A lone phenylalanine stood out at this site, on a helix crowded with charged side chains. It belonged to our target, dephospho-CoA kinase from Gammaproteobacteria, the enzyme that completes coenzyme A synthesis.

The target sequence was: MLAIGLTGGIGSGKTQVSDHFAELGVPIIDTDIIARERVAPGQPALADIATAFGRDILTPEGHLNRRALRQLIFDQPDKRRQLEEILHPRIRAEVRSRLRTLATPWCIIVIPLLLESTQQDLVQRILLVDAPAELQLSRTMLRDNVEADEVRKIMASQASRQSRLDLADDVIVNEGSLEQLWQEVEKMYQFYNHLASSCQNH

We began with this helical, 78-residue minibinder: MKEKIKKVRDKFLDNVPDDIDFEGLYLFFVEFMGELKSILEEHGEGSEEEIDEFVKDFSRGFEFYMFLLFDEYDESNQ

Predicted complex (target, then binder):
Amino acid sequence: MLAIGLTGGIGSGKTQVSDHFAELGVPIIDTDIIARERVAPGQPALADIATAFGRDILTPEGHLNRRALRQLIFDQPDKRRQLEEILHPRIRAEVRSRLRTLATPWCIIVIPLLLESTQQDLVQRILLVDAPAELQLSRTMLRDNVEADEVRKIMASQASRQSRLDLADDVIVNEGSLEQLWQEVEKMYQFYNHLASSCQNH
Amino acid sequence: MKEKIKKVRDKFLDNVPDDIDFEGLYLFFVEFMGELKSILEEHGEGSEEEIDEFVKDFSRGFEFYMFLLFDEYDESNQ
Repeated sequence: MLAIGLTGGIGSGKTQVSDHFAELGVPIIDTDIIARERVAPGQPALADIATAFGRDILTPEGHLNRRALRQLIFDQPDKRRQLEEILHPRIRAEVRSRLRTLATPWCIIVIPLLLESTQQDLVQRILLVDAPAELQLSRTMLRDNVEADEVRKIMASQASRQSRLDLADDVIVNEGSLEQLWQEVEKMYQFYNHLASSCQNH
Repeated sequence: MKEKIKKVRDKFLDNVPDDIDFEGLYLFFVEFMGELKSILEEHGEGSEEEIDEFVKDFSRGFEFYMFLLFDEYDESNQ
């Protein structure tokens, strides 16, 4: 099984890419969905989180308390890592379980935290959806009348885009046109079909 | 320096509306990261690499939070 890790920054168009791969018949394992399922009310991981961090991490209705979670994650890196250690093994086990049930030669695994993630051993190649800073800025400015200079300064200070480019085996550049984006997906679809055929000769 | 960073973080967390959506929270975070990096550079206590590592780790925490709580992590580009 050839597993392709799909990643991209906020505003990159990653969801449109994964949706089009799905339309072409490619199985999608979305770790965002898996993670949210694992912290739904009644899930064992949520009980472990409450044991580790106290009952205030939950609302009275049994959901993760958004305010408490924000404070936990940003308080100290050790607490965030402890939370990750509760969740990551469960996410990994579910991904591996789904991979075992697939009959296709390859699939997409959506992994939004792929940078510095220990989940790189789940995938054989990394596909990045990349968008120019101007496109991402335009998308964020339309919502809240945020000063363009302020957003531009903040995005220019982010180092993560280059780190994602350095890790990627393949890149889809989103230039803003949905038709252009779909053409890039279709090119990658053909490439991965051929690549998966080569892996079967092992 | 760590206490000043904590104060800036606490101001960010205290000012985030409870009903904020994904795009609003992302804009809040982007503004916060710029402020944080500026403070770290002004104090000069870390190398450029150390400051970048701290900012990257904090950004990873934010992405993890968004990852857990919002269906729309990348859907804001509609």

Every verdict on binding came from a computed assessment of a predicted structure, and nothing was measured. Each trial made one or more swaps in the best design so far, the incumbent.

## Trial 1: D57R and F62Y

With D57R and F62Y in the binder's third helix, predicted target engagement was reduced relative to the starting design. Neither version could be placed reliably on the target, so contacts offered no explanation. The start remained the incumbent.

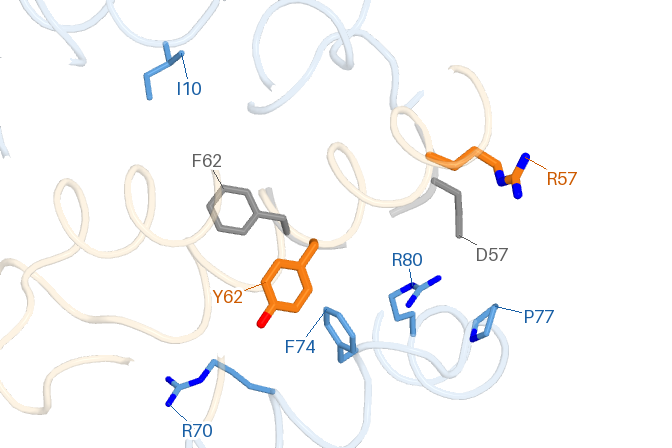
D57R and F62Y near target Ile10, Phe74 and Arg80, with old side chains gray, new ones orange and target residues blue. These views use one predicted model apiece and draw its polar contacts as dashes; the text goes by what most predictions agree on, which may be fewer bonds.

## Trial 2: Y26L

Taken on its own, Y26L in the second helix appeared neutral for predicted binding. An aromatic ring gave way to a smaller, branched side chain, but the binder's placement stayed uncertain. We kept the tyrosine.

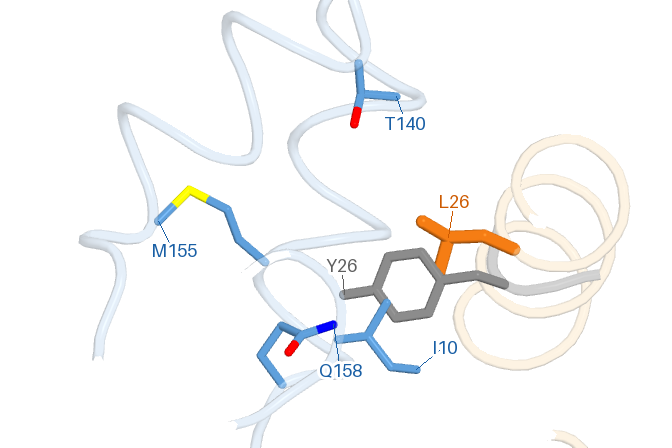
Y26L beside target Ile10, Thr140, Met155 and Gln158.

## Trial 3: R9K

For the R9K variant, we expected binding on par with the incumbent's. The new lysine in the first helix formed a salt bridge with target Asp75, but the incumbent had no dependable pose for comparison. The arginine stayed.

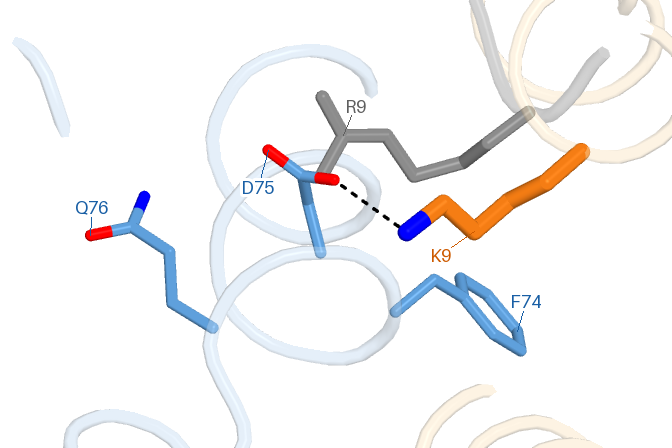
R9K with target Phe74, Asp75 and Gln76.

## Trial 4: D18M, Y26F, E63Q and D74E

The combination of D18M, Y26F, E63Q and D74E reduced modelled engagement. Spread over a loop and three helices, these swaps removed two negative charges and a hydroxyl. Neither design had a trustworthy pose, so the cause was unclear, and all four were dropped.

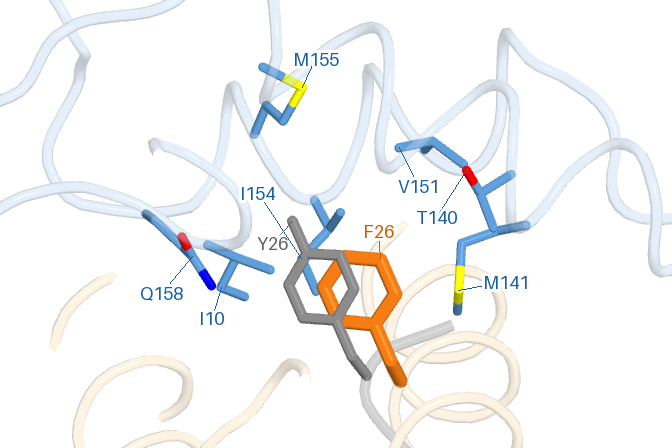
Y26F among target Ile10, Thr140, Met141 and Ile154.

## Trial 5: I39L and F67S

Taken together, I39L and F67S appeared to favor binding in the prediction, and both were kept. Now we had an interface to read. Binder Ser67, in the third helix, made a backbone hydrogen bond with target Arg36, while binder Leu39, in the second, found no consistent partner. Perhaps losing a bulky ring let the third helix settle, though neither swap was tested alone.

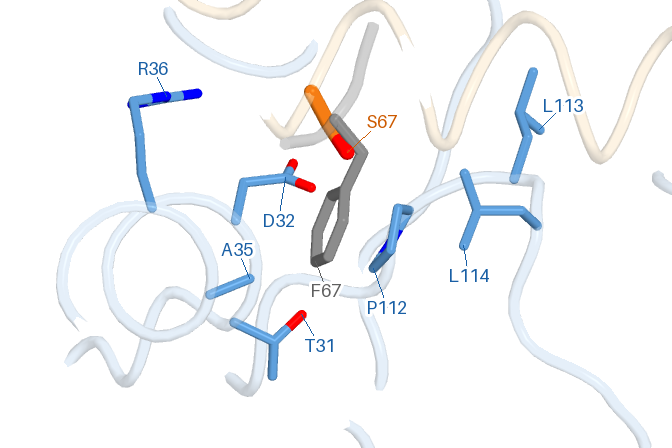
F67S near target Asp32, Ala35, Arg36 and Leu113.

## Trial 6: G61A

For G61A, expected binding was stronger than the incumbent's, and the alanine was carried forward. The glycine, in the third helix, had only grazed target Ile73, Phe74 and Arg80; alanine rested against all three. Its methyl plausibly filled a small gap and steadied the helix. That apparently outweighed losing binder Val30's contact with target Ile154 and binder Asp57's backbone hydrogen bond with target Arg80.

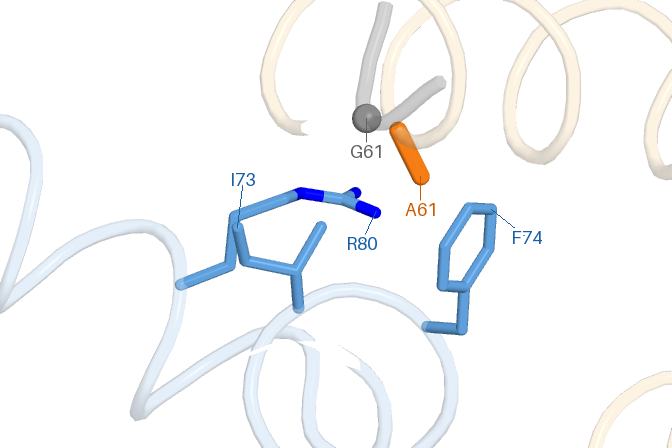
G61A with target Ile73, Phe74 and Arg80.

## Trial 7: R60Y and F70Y

With R60Y and F70Y, computed engagement improved, giving us a new incumbent. Binder Arg60 had touched target Leu114 and formed a salt bridge with Glu116. The tyrosine instead lay against target Arg80, Glu84, Leu113 and Glu116, hydrogen-bonding to Glu84.

In the loop after the third helix, binder Tyr70 preserved phenylalanine's contacts with target Arg36 and Arg66 and added a hydrogen bond to Arg66. Binder Glu63 also gained a salt bridge with target Arg164. Either swap could have supplied the benefit.

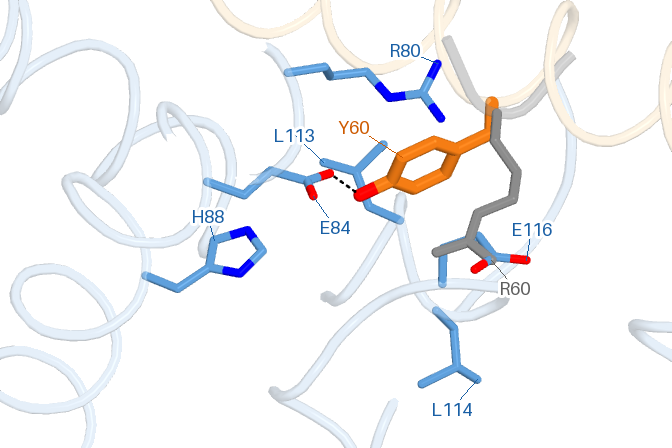
R60Y among target Arg80, Glu84, Leu113, Leu114 and Glu116.

## Trial 8: L69M

On its own, L69M appeared to favor modelled binding, and it joined the incumbent. At the end of the third helix, both side chains nestled against target Leu64, Arg66 and Leu69, but the methionine version added a backbone hydrogen bond with Arg66. Its flexible, unbranched chain may have allowed a closer fit. Elsewhere, binder Leu68 reached target Ala35, while binder Val16 lost a backbone hydrogen bond with target Arg70.

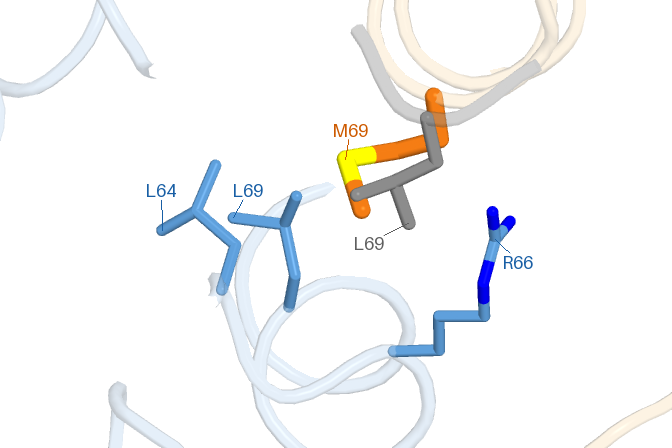
L69M beside target Leu64, Arg66 and Leu69.

## Trial 9: K37H

For K37H, we expected binding much like the incumbent's. The second-helix lysine had merely brushed target Lys153, and histidine made no lasting contact, so there was probably little at stake. The swap was set aside.

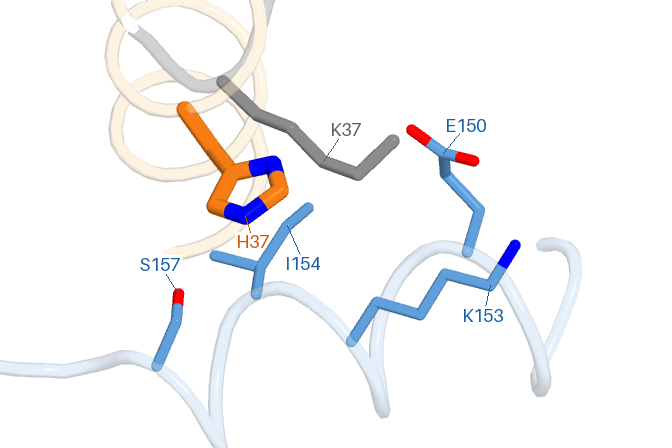
K37H near target Glu150, Lys153, Ile154 and Ser157.

## Trial 10: R9L, K37E, D52N and D71E

Together, R9L, K37E, D52N and D71E improved predicted engagement, and all four were retained. Binder Leu9 still leaned on target Asp75, without arginine's salt bridge. Binder Glu71 gave up aspartate's bridge with target Arg36, and binder Asn52 lost a faint contact with target Ala159.

In exchange, binder Glu37 met target Ile154, and the binder's Lys6, Tyr73 and Asn77 gained contacts with target Asp75, Lys14 and Gly13, respectively. An acid may have suited the basic surroundings of position 37, but no single swap could take the credit.

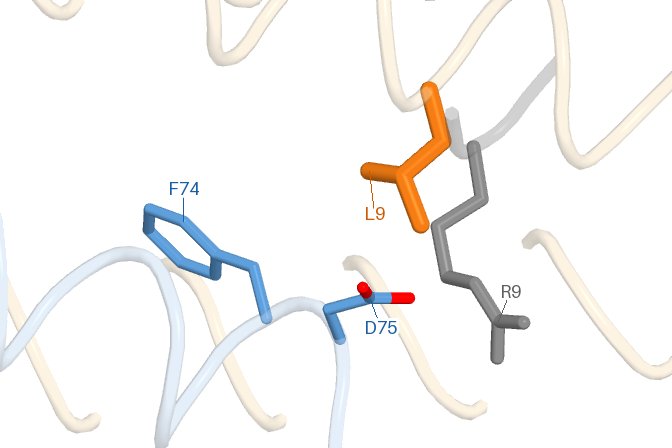
R9L with target Phe74 and Asp75.

## Trial 11: Y26L and Y60R

As a pair, Y26L and Y60R appeared neutral for computed binding, and the incumbent stood. Binder Leu26 held on to target Ile10, Thr140 and Met141 but no longer reached Leu137. Binder Arg60 traded the hydrogen bond to target Glu84 for a salt bridge with Glu116. One acidic partner may have substituted for the other, a reason not to give binder Tyr60 too much credit for the earlier gain.

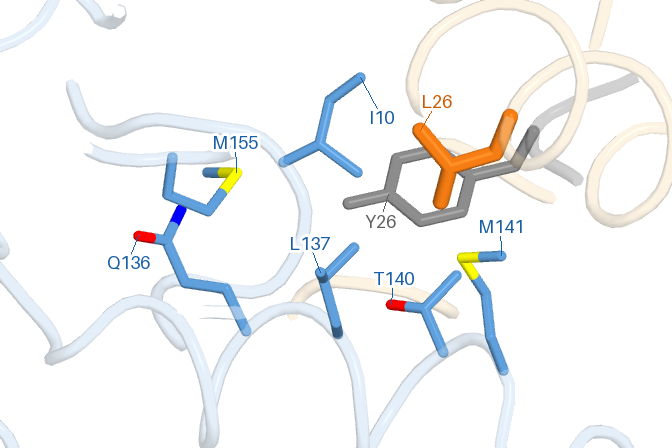
Y26L among target Ile10, Leu137, Thr140 and Met141.

## Trial 12: Y65F

For Y65F, we expected weaker binding than the incumbent's. This third-helix ring still sat against target Leu69, Arg70, Ile73 and Phe74, and even reached Arg66, but the hydrogen bond to Arg70 vanished. The binder's Leu13, Ala61 and Leu68 also lost packing. Since only a hydroxyl had been removed, its bond probably helped align the surrounding patch. We kept the tyrosine.

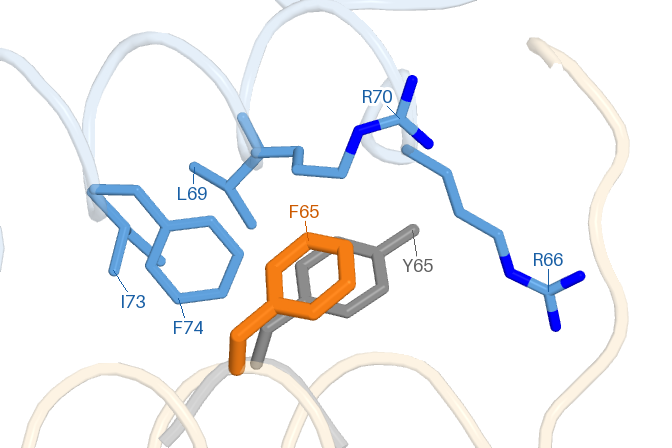
Y65F with target Arg66, Leu69, Arg70, Ile73 and Phe74.

## Trial 13: L27W and L40I

With L27W and L40I in the second helix, modelled engagement improved, and the pair entered the incumbent. Binder Trp27 lay against target Met141 as leucine had, while position 40 still lacked a regular partner. The binder's Val30 and Glu31 gained packing against target Ile154 and Lys153, respectively, although its Tyr73 and Asn77 lost contacts around target Ser12 to Lys14. The larger ring, or altered packing within the binder, may have shifted the helix.

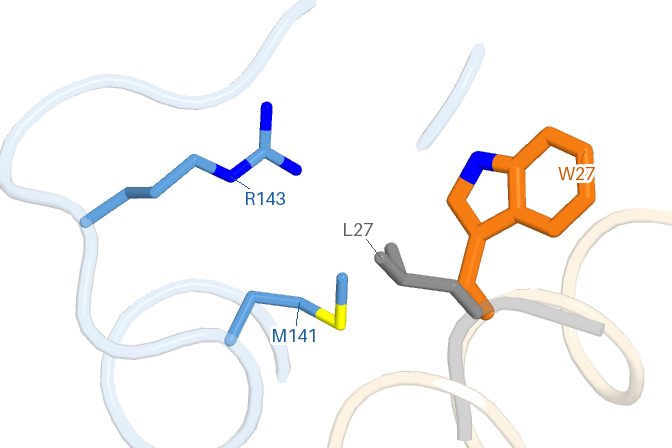
L27W beside target Met141 and Arg143.

## Trial 14: F12Y and Y26F

Taken together, F12Y and Y26F appeared to disfavor predicted binding, and neither was kept. In the first helix, binder Phe12 had rested on target Phe74, and tyrosine lost that contact. Binder Phe26 exchanged target Leu137 for Ile154, while the binder's Leu13 and Ala61 lost packing along the helix bearing target Phe74. A hydroxyl may have been unwelcome at position 12, though Y26F could also have contributed.

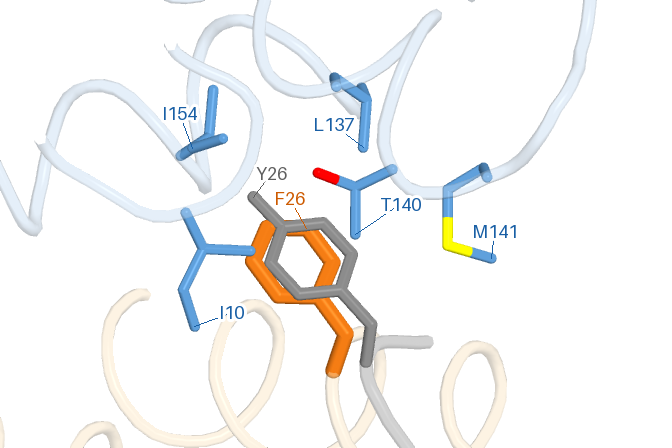
Y26F near target Ile10, Leu137, Met141 and Ile154.

## Trial 15: Y60E and D74S

For the variant with Y60E and D74S, expected binding was weaker than the incumbent's, so both were discarded. Binder Glu60 lost tyrosine's hydrogen bond to target Glu84 and put a negative charge near Glu116. In the fourth helix, binder Ser74 escaped aspartate's close approach to target Asp30 and Asp32, but its link to Arg36 changed from a salt bridge to a hydrogen bond. The new repulsion, the lost bridge or both could have explained the decline.

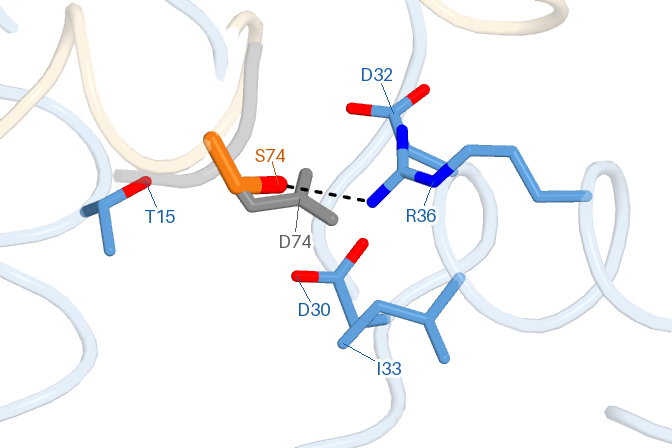
D74S among target Thr15, Asp30, Asp32 and Arg36.

## What the target wanted

The best design came from trial 13, with a confidently modelled interface and far better predicted binding than the start. It carried R9L, L27W, K37E, I39L, L40I, D52N, R60Y, G61A, F67S, L69M, F70Y and D71E.

Its sequence was: MKEKIKKVLDKFLDNVPDDIDFEGLYWFFVEFMGELESLIEEHGEGSEEEINEFVKDFSYAFEFYMSLMYEEYDESNQ

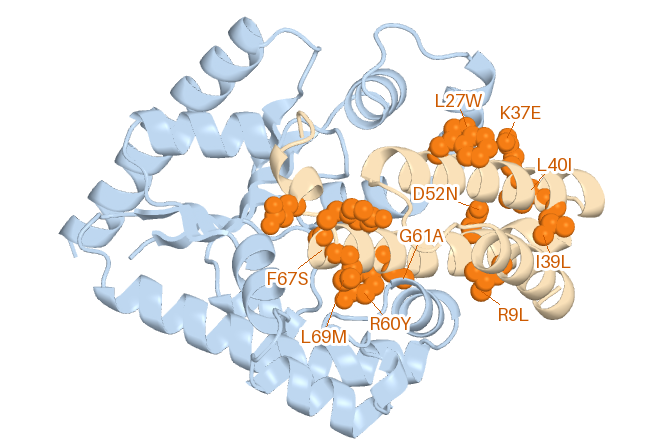
The whole final complex, with the target pale blue, the binder pale orange and side chains changed from the start as orange spheres.

The predictions favored a third helix fitted closely against the target's stretch from Arg66 to Phe74. Single swaps gave the clearest evidence: a small alanine at binder position 61, a hydrogen-bonding tyrosine at 65 and a flexible methionine at 69. Combined swaps lent less direct support to a small polar residue at 67, tyrosine at 70, tryptophan at 27 and glutamate at 37. Position 60, facing target glutamates, seemed to accept tyrosine or arginine.

Around that center, the favored design covered target Phe74 with its hydrophobic Leu9, Phe12 and Leu13, and target Met141 with its Tyr26 and Trp27. Its acidic Asp18, Glu31, Glu37, Asp57 and Glu63 paired with the target's basic side chains.

The predictions argued against glycine at binder position 61 and against removing the hydroxyl at 65. More tentatively, they discouraged a bulky ring at 67, a hydroxyl at 12, phenylalanine at 26, serine at 74 and, even on a site so rich in arginine, an acid at 60.